# Fitting a minibinder to a mixed aromatic and charged surface

The site on this DUF192 domain-containing protein from Pseudidiomarina sets aromatic and aliphatic side chains among arginines and acids. A binder has to cover the greasy parts without stranding nearby charges away from water or a partner. Here a 93-residue minibinder approaches the problem mainly with its β-strands.

Target sequence: MKRLLACFMLSATALFGACAQASIKTTKLCIDDHPHSITVEIADTFELRQRGLMMRDQLAEHDGMWFTYGEERPGYAGFWMYRTLIPLDIAFLDEQMKIVKIITMEPCASIDPNRCPAYPPQVNYYSAVEVNKGYFDTYNINEGRHFKRCN

Starting binder: ERYKAIVVVKKGKGTLKVWSADDPNDIKLDIDAKAKLVIDKQGDLIAYEIIFYDDNGDMVMMVFIVGDKIYVFTEEGQYEIDIEDAEELELEQ

Modelled complex:
Amino acid sequence: MKRLLACFMLSATALFGACAQASIKTTKLCIDDHPHSITVEIADTFELRQRGLMMRDQLAEHDGMWFTYGEERPGYAGFWMYRTLIPLDIAFLDEQMKIVKIITMEPCASIDPNRCPAYPPQVNYYSAVEVNKGYFDTYNINEGRHFKRCN
Amino acid sequence: ERYKAIVVVKKGKGTLKVWSADDPNDIKLDIDAKAKLVIDKQGDLIAYEIIFYDDNGDMVMMVFIVGDKIYVFTEEGQYEIDIEDAEELELEQ
Repeated sequence: MKRLLACFMLSATALFGACAQASIKTTKLCIDDHPHSITVEIADTFELRQRGLMMRDQLAEHDGMWFTYGEERPGYAGFWMYRTLIPLDIAFLDEQMKIVKIITMEPCASIDPNRCPAYPPQVNYYSAVEVNKGYFDTYNINEGRHFKRCN
Repeated sequence: ERYKAIVVVKKGKGTLKVWSADDPNDIKLDIDAKAKLVIDKQGDLIAYEIIFYDDNGDMVMMVFIVGDKIYVFTEEGQYEIDIEDAEELELEQ
């Protein structure tokens, strides 16, 4: 009985650990009047945010990454494309997930960080969503639109 | 703002100290931790990448040494130090 309870607790932890062992959570984000959900990996730790989409050779059309911080970020804190091999668009979001800035970012394969420009939004933000370059233009998604978790 | 630094990595352990060039008592970073050194080459460019880990094995800091600069990234902020302002720079895999 006691060993079975410990095994179940450890097994339950190990089963939930399978999600933690994947270390990359996903969710679906939606935008008002946009017919497609966007499946995002969630970068909510220092390591996940630093890694971002580095070294990916492609990103599916309706896939992205959602960068979350738990606090407001200053507008001078930009994103960089260090060792990011695909071109991206990024939407910077306020606390209500309104798009306050969209920036197109170009790939940078250099191993020298100084050769890879940063892209500061010049407006404070609470989170950011990266998608393929051209995604927001293709679907006529502009600043002022709101992201939300899909129902 | 200008910074001075010590960067020592030997046999999977690292020391990073960063302080204000204008005030040696203004210590920004002072860490001794498990560290991994990776050396990358791209043409004539050589980059030293150092990853510091906490006791749980989670990355807590990244350091890049390339050209004449040391770049330090932490969750709280980042620092750029000129290599000429490194009081000690010793990197061993």

All structures and binding outcomes here are predictions from modelled interfaces, not measurements. Each mutant is made from the baseline, the best design so far, and swaps always refer to binder residues.

## 1. L45N+M61I

Binder Leu45 rests on target Ile111 and Asp112, while Met61 grazes target Phe46. Predicted affinity is far lower, and the start remains the baseline. No reliable pose emerges. Losing nonpolar cover over Ile111 is a plausible cause, but either swap could be responsible.

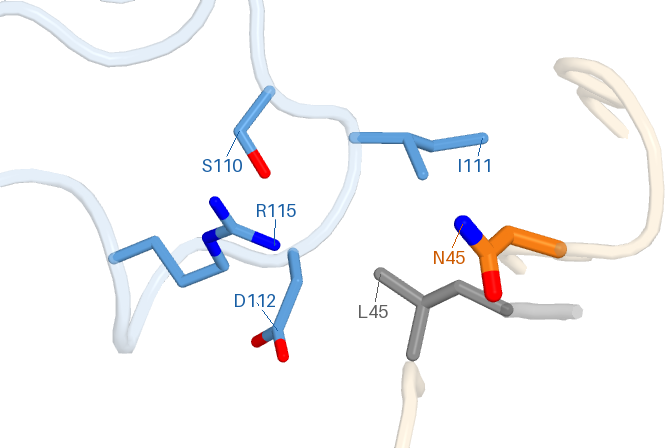
L45N beside target Ile111 and Asp112, with the old side chain gray, the new one orange and target residues blue. These views use one predicted model apiece and draw its polar contacts as dashes; the discussion ignores those that don't recur across predictions.

## 2. V60L

Val60, on strand 5, only brushes target Phe46. Predicted affinity is essentially unchanged, so the baseline stands. Leucine makes the same marginal contact, apparently gaining little from its extra carbon.

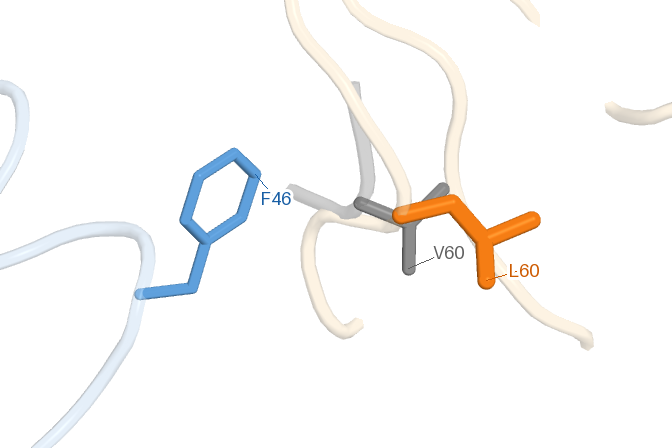
V60L near target Phe46.

## 3. V60I+V66Y

Val60 skims target Phe46, and Val66, further along the strand, lies against target Asp112. The pair is computed to be strongly unfavorable and is dropped. The model cannot place this binder confidently. Tyrosine may be too bulky at position 66, though that swap is not tested alone.

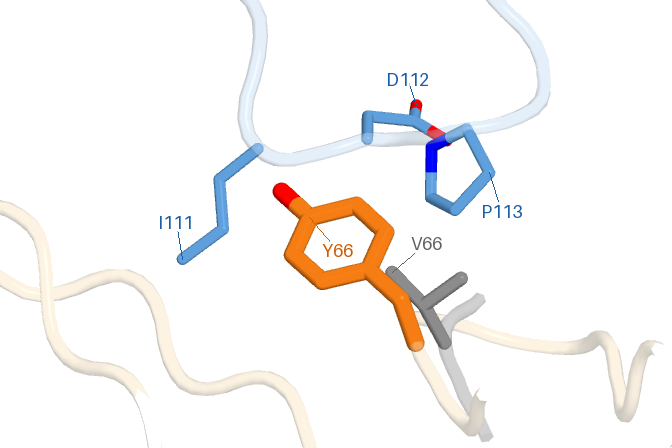
V66Y with target Ile111, Asp112 and Pro113.

## 4. F64I

Phe64, also on strand 5, sits against target Tyr82 and Pro113. Predicted affinity is much higher, and this mutant becomes the baseline. Isoleucine keeps both partners while the binder shifts its pose, suggesting that a compact, branched side chain lets the sheet seat better.

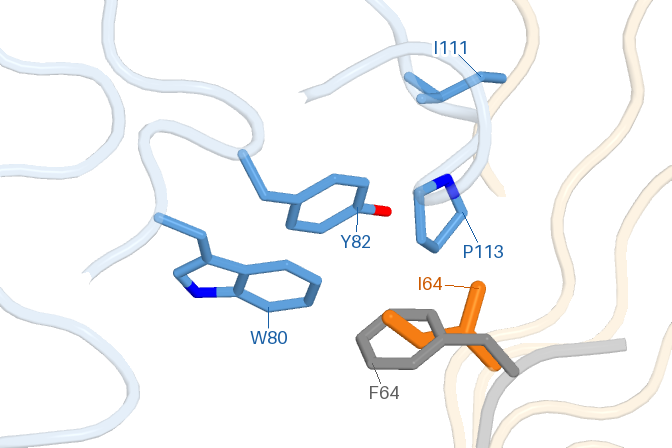
F64I among target Trp80, Tyr82, Ile111 and Pro113.

## 5. Q78N+E92V

Neither Gln78 on strand 7 nor Glu92 on strand 8 consistently touches the target. The model finds binding about equally likely, and neither swap is kept. The replacements also lack steady contacts, which probably explains the indifference.

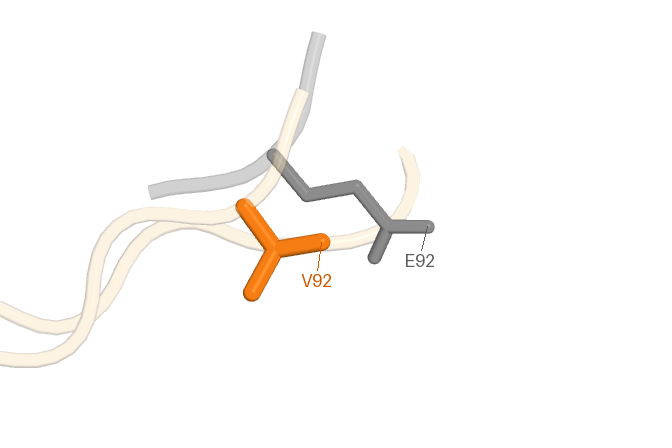
E92V, with no target residue near enough to draw.

## 6. D40L+F73Y

Binder Asp40 forms a salt bridge with target Arg83 and touches Ile111, while binder Phe73 leans on target Trp80. The combination is computed to be favorable, and both swaps join the baseline. Leu40 gives up the bridge but lies against Arg83 and Ile111, and Tyr73 stays on Trp80. Leucine may suit Ile111 and arginine's aliphatic stem better than a carboxylate does, but the credit cannot be divided between the swaps.

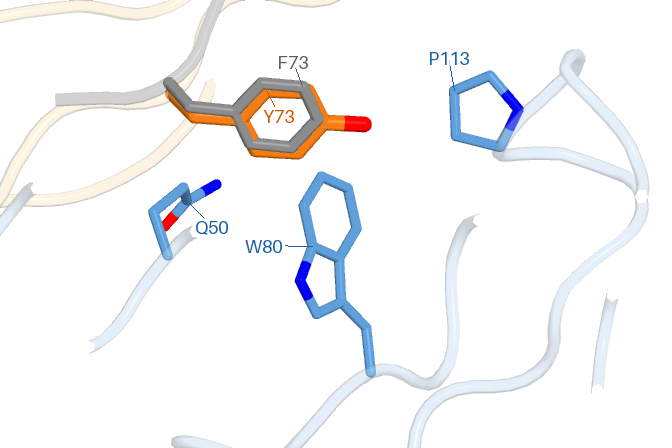
F73Y with target Gln50, Trp80 and Pro113.

## 7. K41M+I64E

Lys41 hardly reaches target Ile111, whereas Ile64 presses on target Tyr82 and Pro113. By the model, this mutant is far less likely to bind, and it is set aside. Met41 remains peripheral. Glu64 keeps both partners and hydrogen-bonds to Tyr82, while binder Leu40 loses target Arg83. Partly burying a charge may cost more than the hydrogen bond repays.

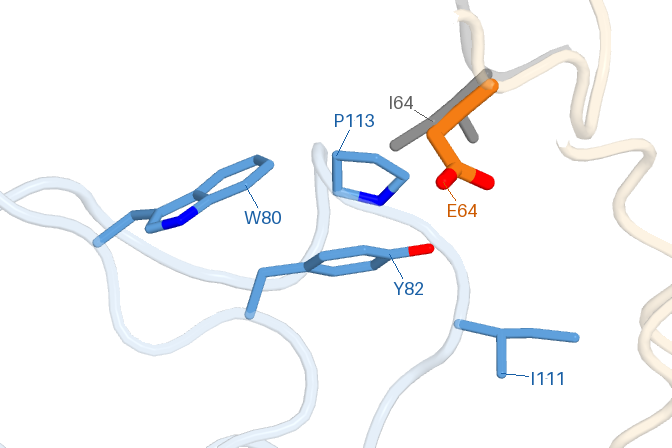
I64E among target Trp80, Tyr82, Ile111 and Pro113.

## 8. L40R+E75D

Leu40 touches target Arg83 and Ile111, and Glu75, in a binder loop, meets target Phe46 and pairs with Arg49. Predicted affinity stays about level, leaving the baseline in place. Asp75 preserves both interactions. Arg40 keeps its packing but brings like charge near Arg83, which loses its salt bridge to binder Glu49. The contacts do not explain why this is tolerated.

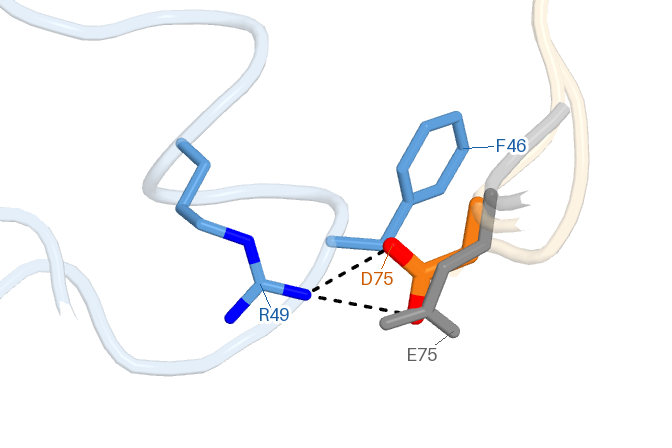
E75D beside target Phe46 and Arg49.

## 9. E49F

Glu49, on strand 4, hydrogen-bonds to target Tyr82 and forms a salt bridge with Arg83. The swap is computed to be unfavorable, so glutamate stays. Phenylalanine reaches target Leu15 and Tyr82, but both polar links vanish and binder Leu40 loses Arg83. Nonpolar contact seems a poor substitute for charge pairing here.

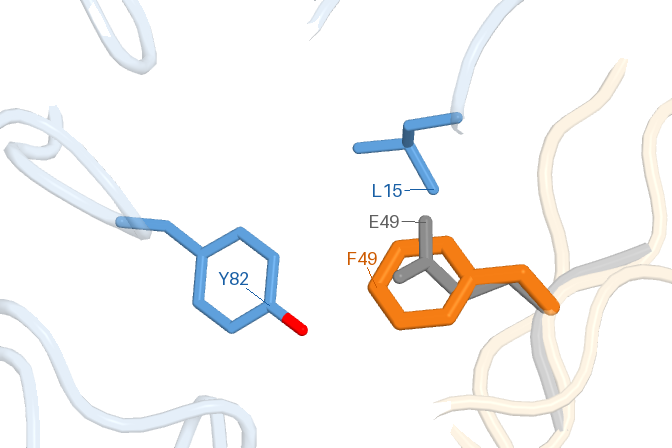
E49F with target Leu15 and Tyr82, the old binder overlaid on the new pose.

## 10. L45V+Y73V

Leu45 covers target Ile111, and Tyr73 rests on target Trp80. Predicted affinity is lower, and the pair is discarded. Both valines retain those partners, and Val73 adds target Phe46. Smaller side chains probably fill the space less well, although either position could account for the loss.

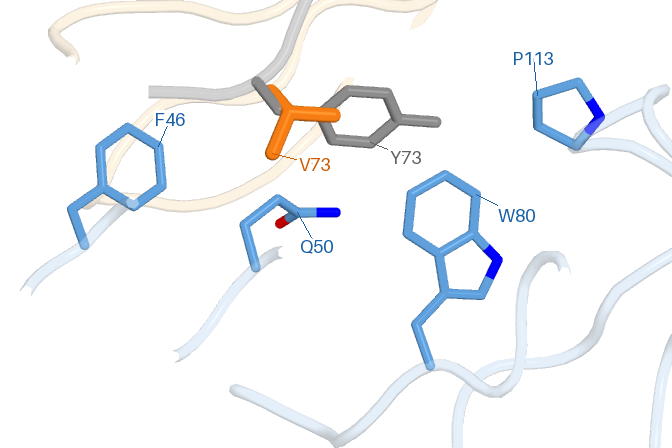
Y73V with target Phe46, Gln50, Trp80 and Pro113.

## 11. Y73I

Tyr73, the strand 6 partner of target Trp80, now changes alone. The model makes this mutant less likely to bind, so tyrosine remains. Isoleucine contacts target Phe46 instead, and binder Tyr53 and Tyr71 gain hydrogen bonds to target Glu47 and Asp112, respectively. These apparently cannot replace a ring against the indole.

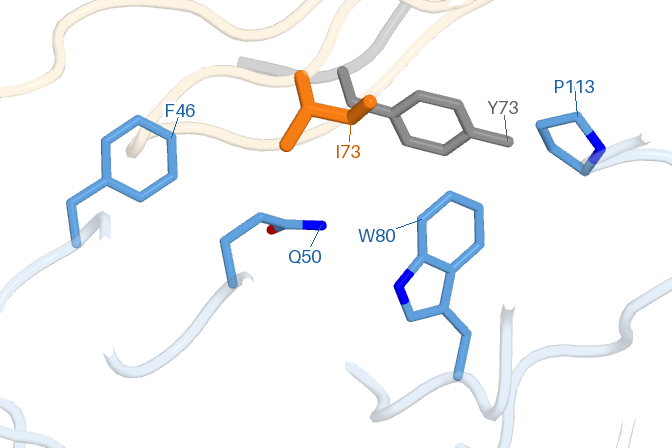
Y73I with target Phe46, Gln50, Trp80 and Pro113.

## 12. L40F+Q42R

On strand 3, Leu40 meets target Arg83 and Ile111. Nearby Gln42 hydrogen-bonds to the target backbone at Ala109 and Ile111. Together the swaps are computed to be unfavorable, and neither is retained. Phe40 keeps both partners, but Arg42 loses the bond to Ile111, and binder Glu49 loses its bridge to Arg83. Glutamine's amide can both donate and accept hydrogen bonds, so it may match this backbone better, though the bulk of Phe40 could also matter.

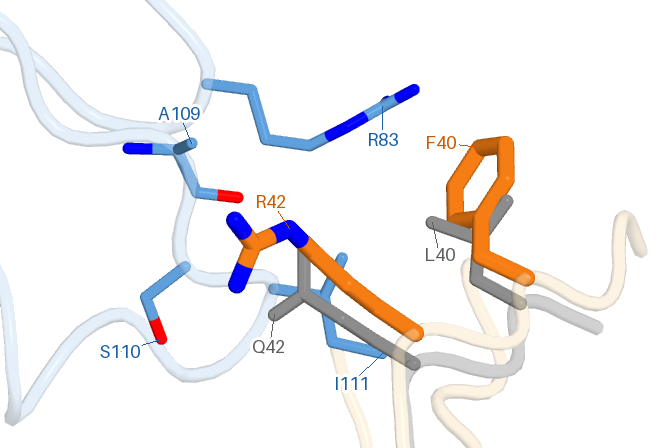
L40F+Q42R against target Arg83, Ala109, Ser110 and Ile111.

## 13. I64E

Ile64, against target Tyr82 and Pro113, becomes glutamate with binder Lys41 left intact. Predicted affinity is lower, and the baseline holds. Glu64 again hydrogen-bonds to Tyr82, so the likely penalty is stripping water from its charge. The larger loss in mutant 7 suggests that K41M adds a cost there.

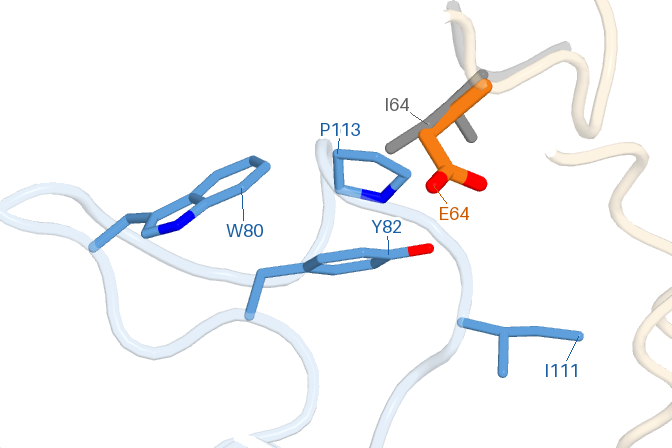
I64E with target Trp80, Tyr82, Ile111 and Pro113.

## 14. I64M

Methionine offers target Tyr82 and Pro113 a longer, unbranched alternative to Ile64. Binding is less likely by the model, and isoleucine stays. Met64 holds Pro113 but loses Tyr82. Taken with phenylalanine and glutamate, this suggests that shape matters here as well as hydrophobicity.

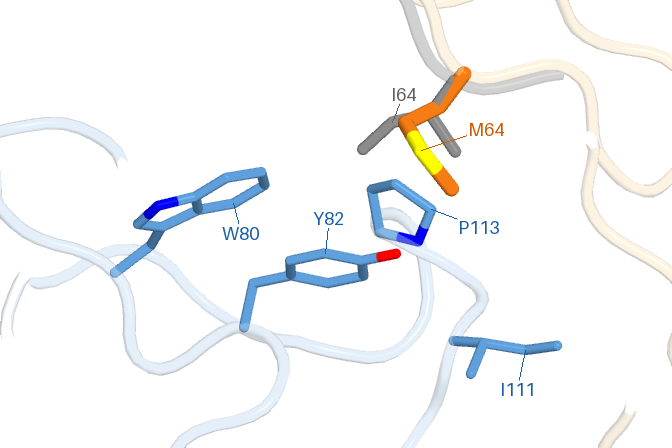
I64M among target Trp80, Tyr82, Ile111 and Pro113.

## 15. M59H

Met59 reaches from a binder loop across Phe46, Glu47 and Gln50 on a target helix. Histidine is computed to be unfavorable and is not kept. It touches only Glu47, and binder Leu40 loses target Arg83. A rigid, polar ring probably cannot follow the helix surface as methionine does.

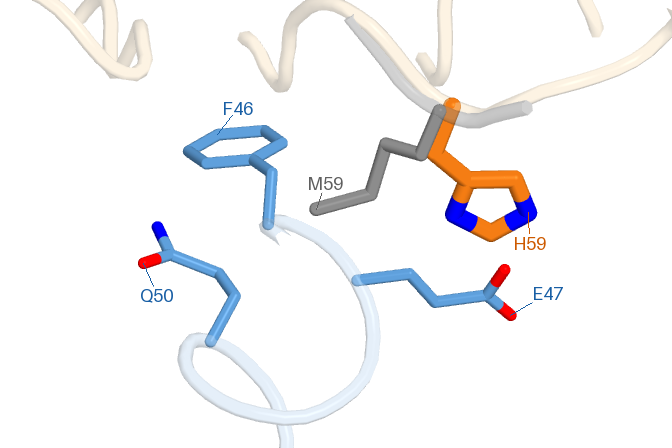
M59H beside target Phe46, Glu47 and Gln50.

## 16. I46F+M59E

Binder Ile46 grazes target Ile111, while Met59 spans target Phe46, Glu47 and Gln50. Predicted affinity is much lower, and both swaps are dropped. The new phenylalanine remains marginal. Glu59 contacts only Glu47, putting acid beside acid. Repulsion on top of lost packing is the likely reason, though I46F may contribute.

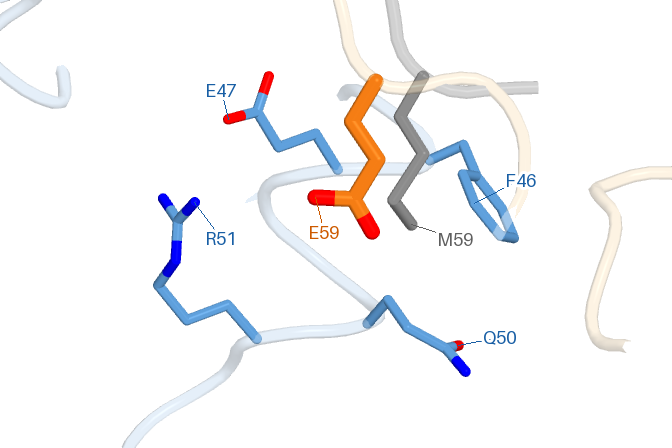
M59E with target Phe46, Glu47, Gln50 and Arg51.

## 17. I51N+V60L

Binder Ile51, on strand 4, has no lasting target contact, and Val60 just brushes target Phe46. Predicted affinity is higher, and both swaps enter the baseline. Asn51 lightly touches target Arg51, and Leu60 stays marginal. Elsewhere, binder Glu49 gains a salt bridge to Arg51 and Tyr53 a hydrogen bond to target Glu47, while Met59 releases target Gln50. The benefit therefore looks indirect. V60L alone is neutral on the starting design, which hints at Asn51 without isolating it.

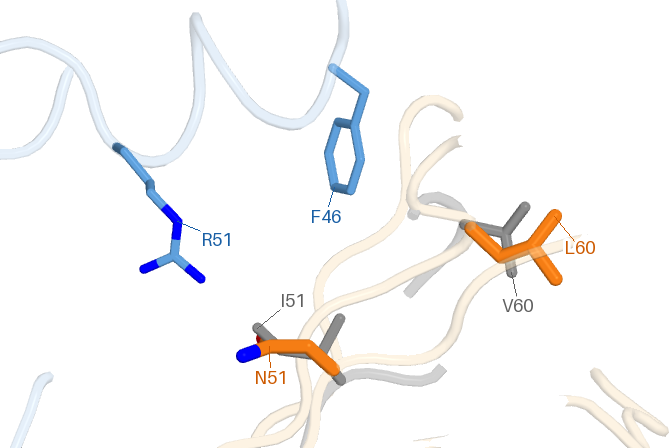
I51N+V60L near target Phe46 and Arg51.

## 18. Y73T

Tyr73, still against target Trp80, is exchanged for a smaller hydroxyl-bearing residue. The swap is computed to be unfavorable, and the baseline is unchanged. Thr73 contacts target Phe46 and Gln50 instead of Trp80, and binder Met62 loses Gln50. As with valine and isoleucine, the missing aromatic face is a plausible explanation.

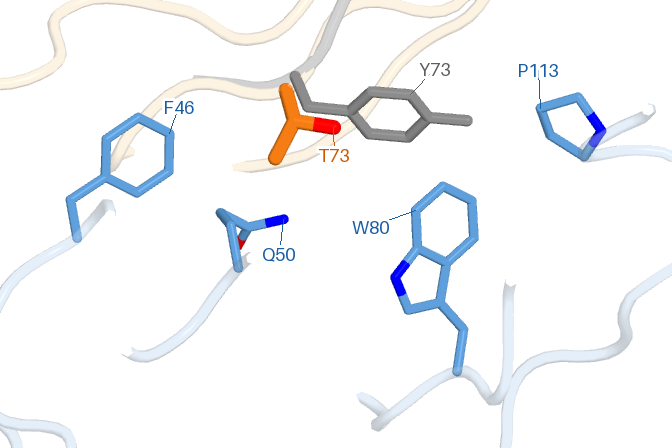
Y73T with target Phe46, Gln50, Trp80 and Pro113.

## What this target wants from a binder

The best design is mutant 17, carrying D40L+I51N+V60L+F64I+F73Y. Its interface is confidently modelled, and its predicted affinity is far higher than that of the start.

Final binder: ERYKAIVVVKKGKGTLKVWSADDPNDIKLDIDAKAKLVILKQGDLIAYEINFYDDNGDMLMMVIIVGDKIYVYTEEGQYEIDIEDAEELELEQ

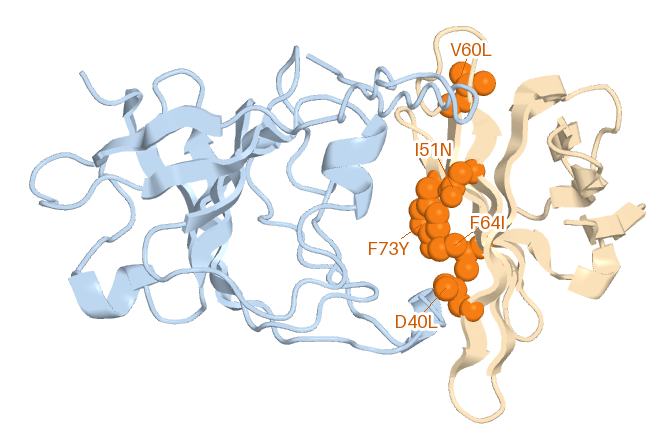
The final complex, with the target pale blue, the binder pale orange and side chains that differ from the start as orange spheres.

The predictions favor well-fitted packing at three binder positions: a branched isoleucine at 64 against target Tyr82 and Pro113, an aromatic ring at 73 against Trp80, and a flexible methionine at 59 across Phe46 and Glu47. Binder Leu40, Leu45 and Ala47 cover target Ile111, while Val66 and Tyr71 meet target Asp112 and Pro113. Position 40 seems less strict, since arginine is tolerated alongside E75D.

Around this packing, the favored design supplies polar partners: Gln42 for the target backbone at Ala109 and Ile111, Glu49 for target Arg51 and Arg83, Tyr53 for target Glu47, and an acid at 75 for target Arg49.

The predictions argue against glutamate, methionine or phenylalanine at binder position 64, losing the ring at 73, phenylalanine at 49 and histidine at 59. Paired swaps also suggest, less firmly, avoiding an acid at 59, a smaller or polar residue at 45, arginine at 42 and a bulky ring at 66.